# A nanobody against the phosphocarrier protein HPr

An arginine just past the last helix of the bacterial phosphocarrier protein HPr marked the binding site, where a helical surface gave way to a glycine-rich tail.

The target sequence was: MRQVRLTLTNAVGLHARPAAVFVQTAARFRSNITVRNLTRGTPPVNAKAILAVLTLGAEHGHEIEIVAEGPDEEEAIATLQALVESRFGEDGG

The starting nanobody (VHH) was: QLQLVESGGGLVQAGGSMRLSCAASRNVDFSWSGWHRQAPGKQRELVAKIQGDEIDYADSVKGRFTISRDNTKNTVYLQMNSLKVEDTAVYYCAARARETLIIYWGQGTQVTVSS

Co-folded model of the target and the binder:
Amino acid sequence: MRQVRLTLTNAVGLHARPAAVFVQTAARFRSNITVRNLTRGTPPVNAKAILAVLTLGAEHGHEIEIVAEGPDEEEAIATLQALVESRFGEDGG
Amino acid sequence: QLQLVESGGGLVQAGGSMRLSCAASRNVDFSWSGWHRQAPGKQRELVAKIQGDEIDYADSVKGRFTISRDNTKNTVYLQMNSLKVEDTAVYYCAARARETLIIYWGQGTQVTVSS
């Protein structure tokens, strides 16, 4: 099991295209992947389910926690971290 | 298939320098390029990144490492100076394609810093 805590620095947080890209990226991995909004204190949701991710209400400046467990957990966490750190391409990326 | 290939790793004494290279197998417009490392028993961590005009470094390497990009060679570099034993890790390059937002990873190159 691997996990990372990240602050959202892109303008819209985990909504709209950033949310779609996040979910599509997570879906490429075999691992079970969850995400939660630490700032709002949400329970974890399936990171591969767009409607679940949208319920997090994850905005700019919020801290999220991503957890991956499975055969590709290391690459899954590293890839999702890189996506968040690059602001999903939102800011000219 | 697009591949990222790291080179330049190896064994070096503490205080020494090393330059890593990451070449893409074809010319792709990358919106983001970076270097990560994974030390034994630790998670992979960001070391340095270039995104547009923005360059960022992990605090642990600021002032010692420099990331740069040569678009004519489709290559990203990591110049590592004043190496410490703590810098021992497998170093991975990563890049994100602008159009697809797909992130590609290299296979990694070992850097070992001996005291």

All structures and binding outcomes here were computed by a model, and none was measured in the laboratory. Residues are numbered sequentially along each chain, not by an antibody scheme. Each step mutated the incumbent, the best design so far, and only mutations that improved on it were carried forward.

## CDR3 and the end of the helix

Step 1 combined Arg96Lys and Ile103Val in CDR3, the nanobody's third binding loop. Arg96 had hydrogen-bonded to the side chain and backbone of target Ser86, while Ile103 lay against target Thr79, Ala82 and Leu83. Predicted affinity was essentially unchanged, and the starting design stayed. Lys96 traded the hydrogen bonds for contact with target Leu83, and the shorter Val103 reached only Thr79. The lost contacts apparently mattered little or were offset.

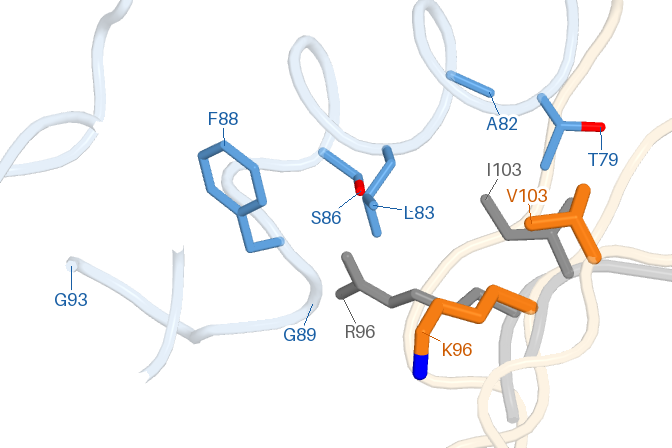
Arg96Lys and Ile103Val near target Thr79, Ala82, Leu83 and Ser86, with old side chains in gray, new ones in orange and target residues in blue. These views use one predicted model apiece and draw its polar contacts as dashes; some don't hold up in repeat predictions, and the text doesn't count them.

Step 2 made Arg96Leu alone, again replacing the arginine bonded to target Ser86. The variant was a far better predicted binder and became the incumbent. Leu96 only grazed target Leu83, Ser86, Phe88 and Gly89, so close packing hardly explained the gain. This partly nonpolar corner may have suited a neutral side chain better than arginine or lysine, whose charges are costly to shield from water.

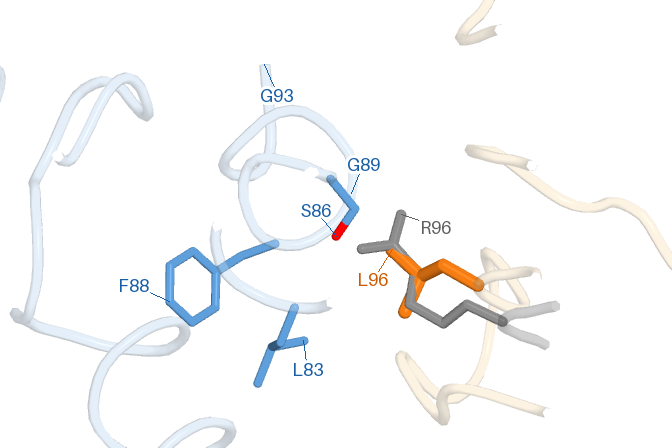
Arg96Leu beside target Leu83, Ser86, Phe88 and Gly89.

## The flanks of the site

Step 3 paired Glu54Arg in CDR2 with Leu101Gly in CDR3. Glu54 had formed a salt bridge with target Arg87, and Leu101 had rested on target Arg17, Val21 and Phe88. The pair scored far below the incumbent. Arg54 set a positive charge beside that of Arg87, while Gly101 made no lasting contact. Repulsion, lost nonpolar packing or both could have been responsible.

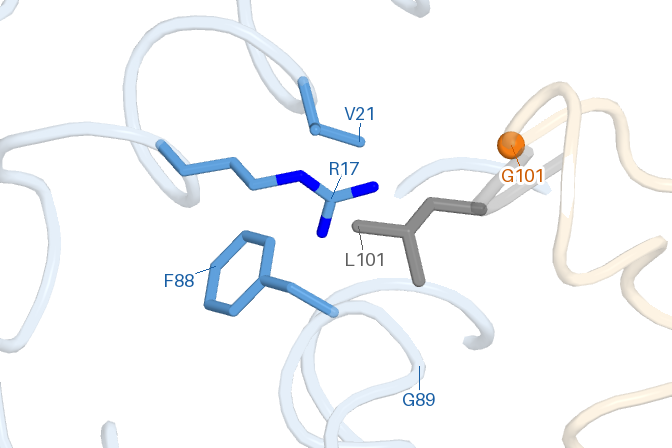
Leu101Gly with target Arg17, Val21 and Phe88.

Step 4 introduced Lys49Leu and Glu54Asp in CDR2. Lys49 had hydrogen-bonded to the backbone of target Glu85 and sat near the like-charged target Arg87, the salt-bridge partner of Glu54. Predicted affinity decreased sharply. The model could not place this nanobody reliably, so no new contacts could be read and neither mutation could be singled out.

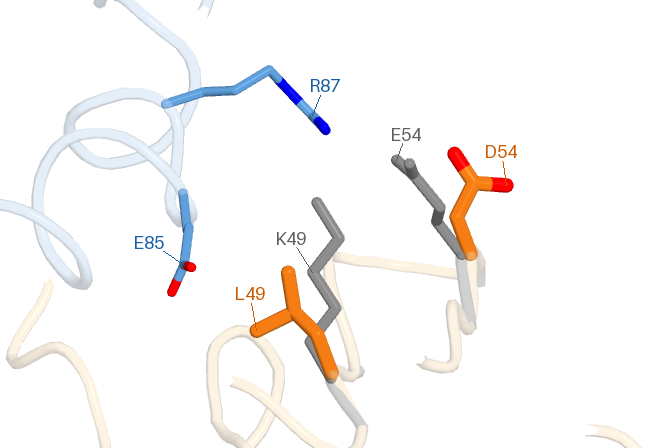
Lys49Leu and Glu54Asp, overlaid on the earlier design's pose, near target Glu85 and Arg87.

## The loop periphery

Step 5 made two charge-preserving mutations, Asp53Glu in CDR2 and Arg98Lys in CDR3. Neither original residue had touched HPr consistently. The variant scored about level with the incumbent and was set aside. The replacements also lacked stable contacts, which probably left the interface much as it was.

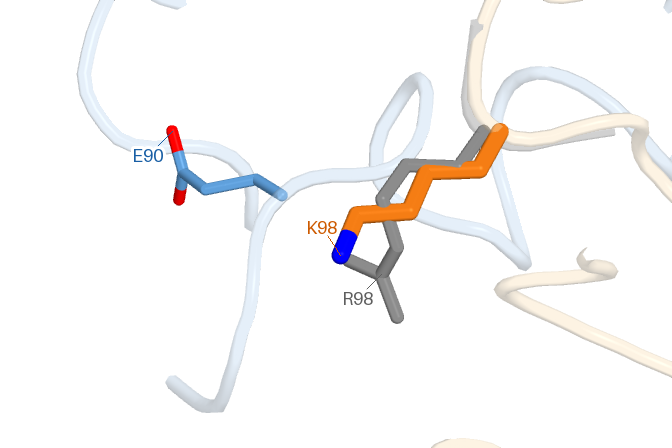
Arg98Lys with target Glu90.

Step 6 combined Arg98Lys with Val28Glu in CDR1, again at positions without a regular partner on HPr. This variant outperformed the incumbent in silico, and both mutations were kept. Neither new residue engaged the target steadily, but binder Ser31 gained a hydrogen bond to the backbone of target Gly89, binder Trp32 gained one to target Ser86, and binder Ile102 met target Arg28. Contacts with target Glu74 and Arg17 were lost. Comparison with step 5 hinted at an indirect effect of Glu28, although it was never tested alone.

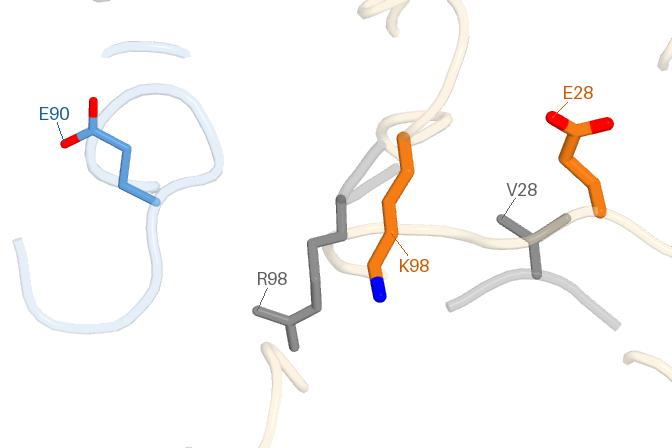
Val28Glu and Arg98Lys with target Glu90.

## The helical face and the loops over it

Step 7 tried Leu101Phe with Ile103Val. Leu101 had leaned on target Val21, and Ile103 had spanned target Thr79, Ala82 and Leu83. The result was a poorer predicted binder. Phe101 reached target Arg17 as well as Val21, Val103 kept only Thr79, and both hydrogen bonds gained in step 6 disappeared. Because Val103 had been tolerated in step 1, the rigid aromatic ring was the likelier cause, though this remained an inference.

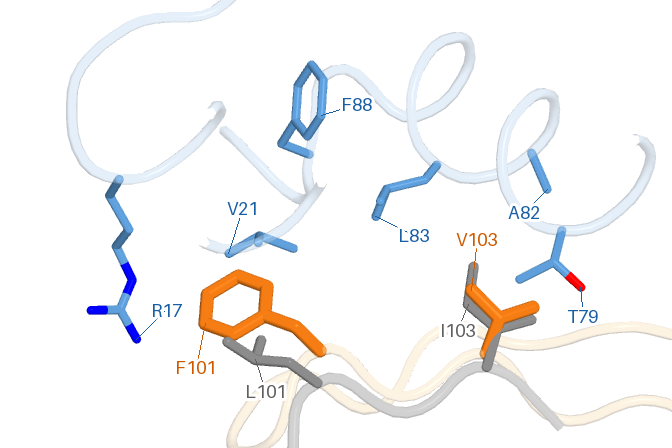
Leu101Phe and Ile103Val with target Arg17, Val21, Thr79, Ala82 and Leu83.

Step 8 joined Trp32Ile in CDR1 to Glu54Tyr. Trp32 had covered target Ala82 and Ser86 and hydrogen-bonded to the latter, while Glu54 paired with target Arg87. By the model, the variant was much less likely to bind. Neither replacement held a contact, and new interactions elsewhere, including a salt bridge from binder Lys49 to target Glu85, did not compensate. Isoleucine lacks the broad face and hydrogen-bond donor of tryptophan, a plausible cause that could not be separated from the effect of Tyr54.

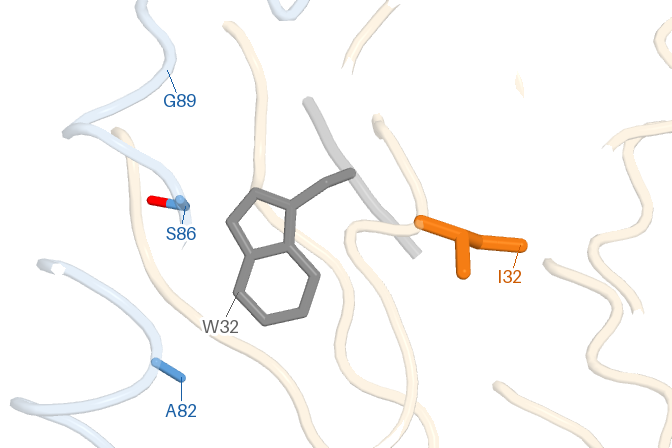
Trp32Ile beside target Ala82, Ser86 and Gly89.

Step 9 made the single mutation Ala97Asp in CDR3, where the alanine had no persistent contact with HPr. Predicted affinity decreased. Asp97 had no such contact either, yet the hydrogen bonds from binder Ser31 and Trp32 vanished as others formed to target Glu74, Glu85 and Arg87. Direct contacts did not explain the loss, but the added charge may have disturbed the loop.

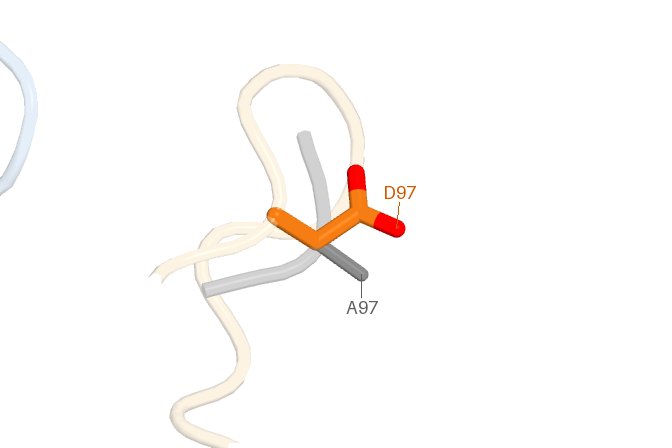
Ala97Asp, with no target residue near enough to be drawn.

## CDR2 and the start of the tail

Step 10 introduced Gln51Asp in CDR2 and Ile102Asp in CDR3. Gln51 had lain against target Ser86 and hydrogen-bonded to the backbones of Ser86 and Glu90, while Ile102 touched target Arg28. The variant underperformed by a wide margin in silico. Both aspartates formed salt bridges, Asp51 with target Arg87 and Asp102 with Arg28. However, the glutamine's bonds were gone, as were the hydrogen bonds of binder Ser31 and Trp32 and the salt bridge of binder Glu54. Charge pairs compete with water, and these probably did not repay what they displaced.

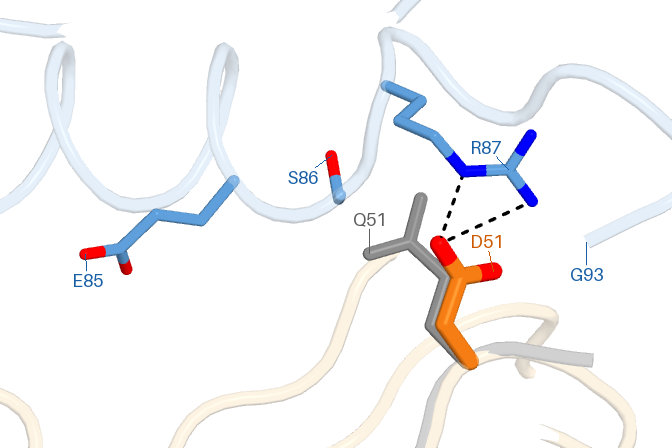
Gln51Asp, with the old binder overlaid on the new pose, near target Glu85, Ser86 and Arg87.

Step 11 made Glu54Asn by itself, replacing the acidic partner of target Arg87 with a neutral amide. Predicted affinity held about steady, and the incumbent stayed. Asn54 made no lasting contact, so the salt bridge appeared dispensable. Its loss alone was therefore unlikely to explain the large drops in steps 3, 8 and 10.

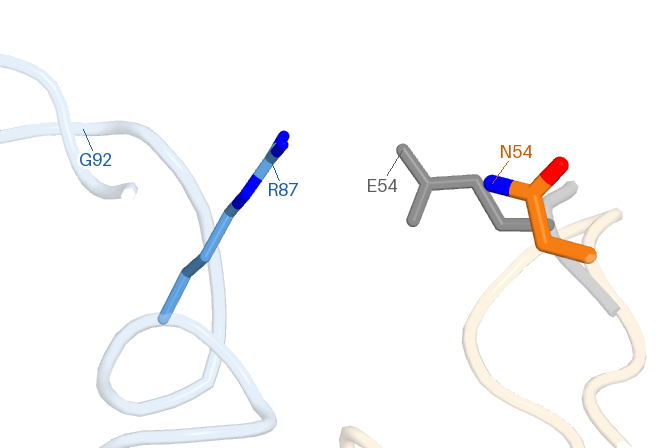
Glu54Asn with target Arg87 and Gly92.

## Along the helices and out to the tail

Step 12 combined Ala97Leu and Ile103Val. Ala97 had no regular target partner, whereas Ile103 contacted target Thr79, Ala82 and Leu83. The variant scored on a par with the incumbent and was not kept. Leu97 found no partner, and Val103 again touched only Thr79. The extra reach of isoleucine seemed to count for little.

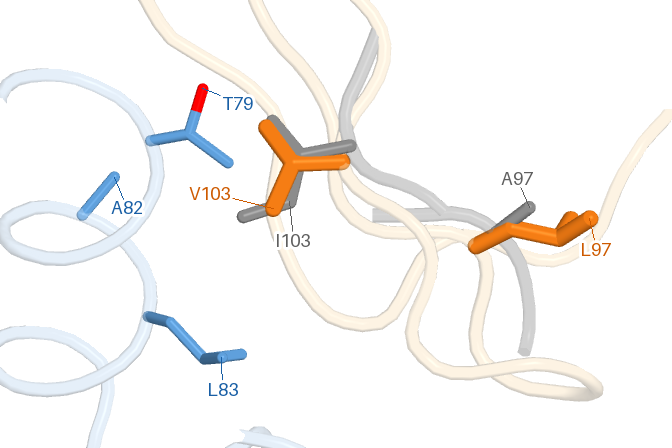
Ala97Leu and Ile103Val with target Thr79, Ala82 and Leu83.

Step 13 paired Ser31Gln with Lys49His. Ser31 had bonded to the backbone of target Gly89, and Lys49 had rested on target Ser86 near Arg87. This was a much poorer predicted binder. Gln31 touched Gly89 and hydrogen-bonded to target Asp91, but His49 lost hold of HPr. Binder Trp32 also lost its bond to Ser86, and binder Arg44 left target Ala78. Together with step 4, this suggested a role for the long lysine, though both steps carried a second mutation.

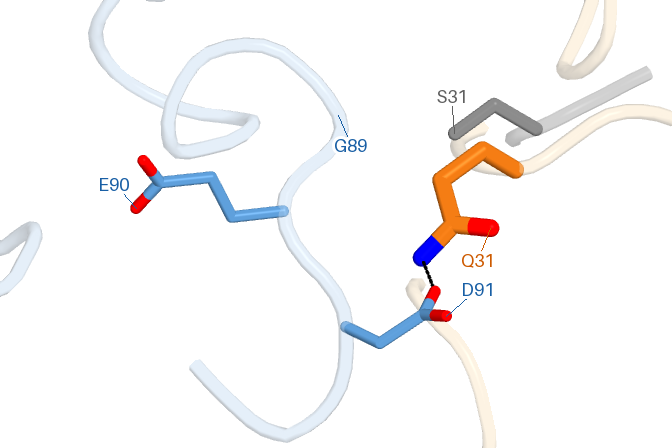
Ser31Gln beside target Gly89, Glu90 and Asp91.

Step 14 made Gly52Arg and Glu54Leu in CDR2. Gly52 had only brushed target Asp91, and Glu54 had bridged to target Arg87. The variant scored below the incumbent. Arg52 found no stable partner despite the acidic residues of the tail, while Leu54 contacted target Gly93. Since the salt bridge seemed dispensable, lost glycine flexibility or a poorly accommodated side chain were likelier explanations.

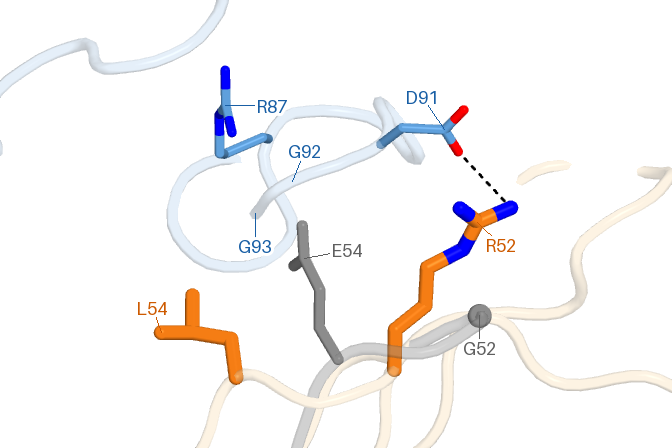
Gly52Arg and Glu54Leu near target Arg87, Asp91 and Gly93.

Step 15 brought together Ser31Gly and Leu101Met. Ser31 had hydrogen-bonded to the backbone of target Gly89, and Leu101 had sat against target Val21. Predicted affinity increased, and the variant became the incumbent. Gly31 gave up the hydrogen bond and Met101 kept the Val21 contact, so no new interaction accounted for the gain. Flexible methionine may have fitted better, or glycine may have relaxed CDR1.

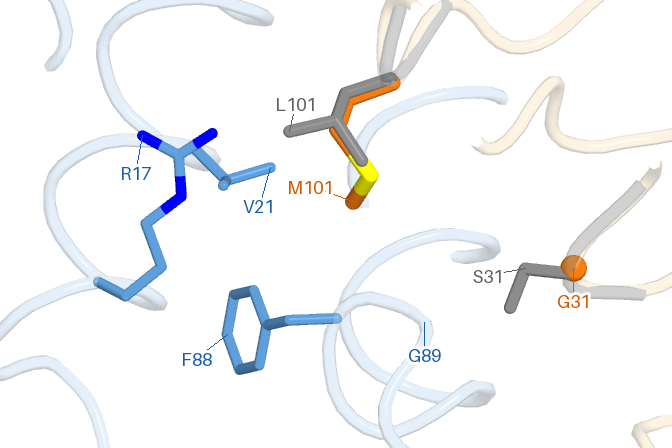
Ser31Gly and Leu101Met with target Arg17, Val21, Phe88 and Gly89.

Step 16 tested Ala97Ile, at a position still lacking a consistent target contact. The variant was about as likely to bind, by the model, and was not adopted. Ile97 likewise did not engage HPr. Read with steps 9 and 12, this suggested that the position accepted nonpolar bulk more readily than a negative charge.

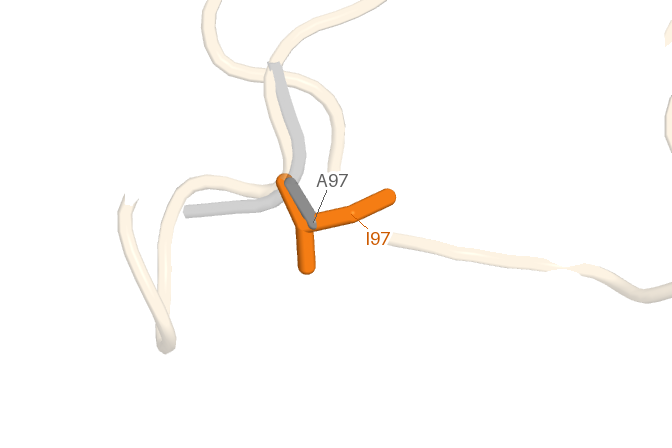
Ala97Ile, with no target residue close enough to appear.

## The whole interface

The best design came from step 15 and carried Val28Glu, Ser31Gly, Arg96Leu, Arg98Lys and Leu101Met. It was a far better predicted binder than the starting nanobody, and its interface was modelled with confidence.

Its sequence was: QLQLVESGGGLVQAGGSMRLSCAASRNEDFGWSGWHRQAPGKQRELVAKIQGDEIDYADSVKGRFTISRDNTKNTVYLQMNSLKVEDTAVYYCAALAKETMIIYWGQGTQVTVSS

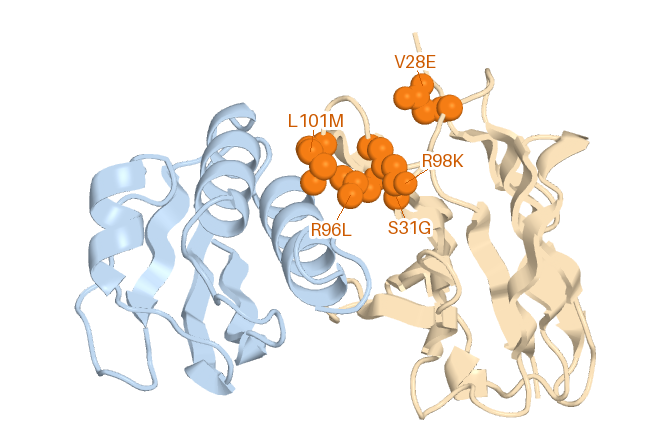
The final complex, with HPr in pale blue, the nanobody in pale orange and side chains that differ from the start as orange spheres.

The predictions favored a largely nonpolar surface against the HPr helices. Binder Trp32 covered target Ala82 and Ser86, while binder Ile103 and framework Trp105 lay along the helix from target Glu75 to Leu83. Binder Met101 and Ile102 met target Val21 and Arg28, respectively. The clearest single preference was for leucine over arginine at binder position 96. Toward the tail, the favored designs retained binder Gln51, an amide bonded to the target backbone, and binder Lys49 against target Ser86, whereas the salt bridge to target Arg87 appeared optional.

The predictions disfavored aspartate at binder position 97. On the weaker evidence of paired mutations, they also argued against replacing the binder's Trp32, Lys49 or Gly52, against glycine or phenylalanine at 101, and against arginine at 54. Aspartates at binder positions 51 and 102 fared poorly together even though both formed salt bridges, so the model favored keeping a neutral hydrogen-bonding side chain at the first and a nonpolar one at the second.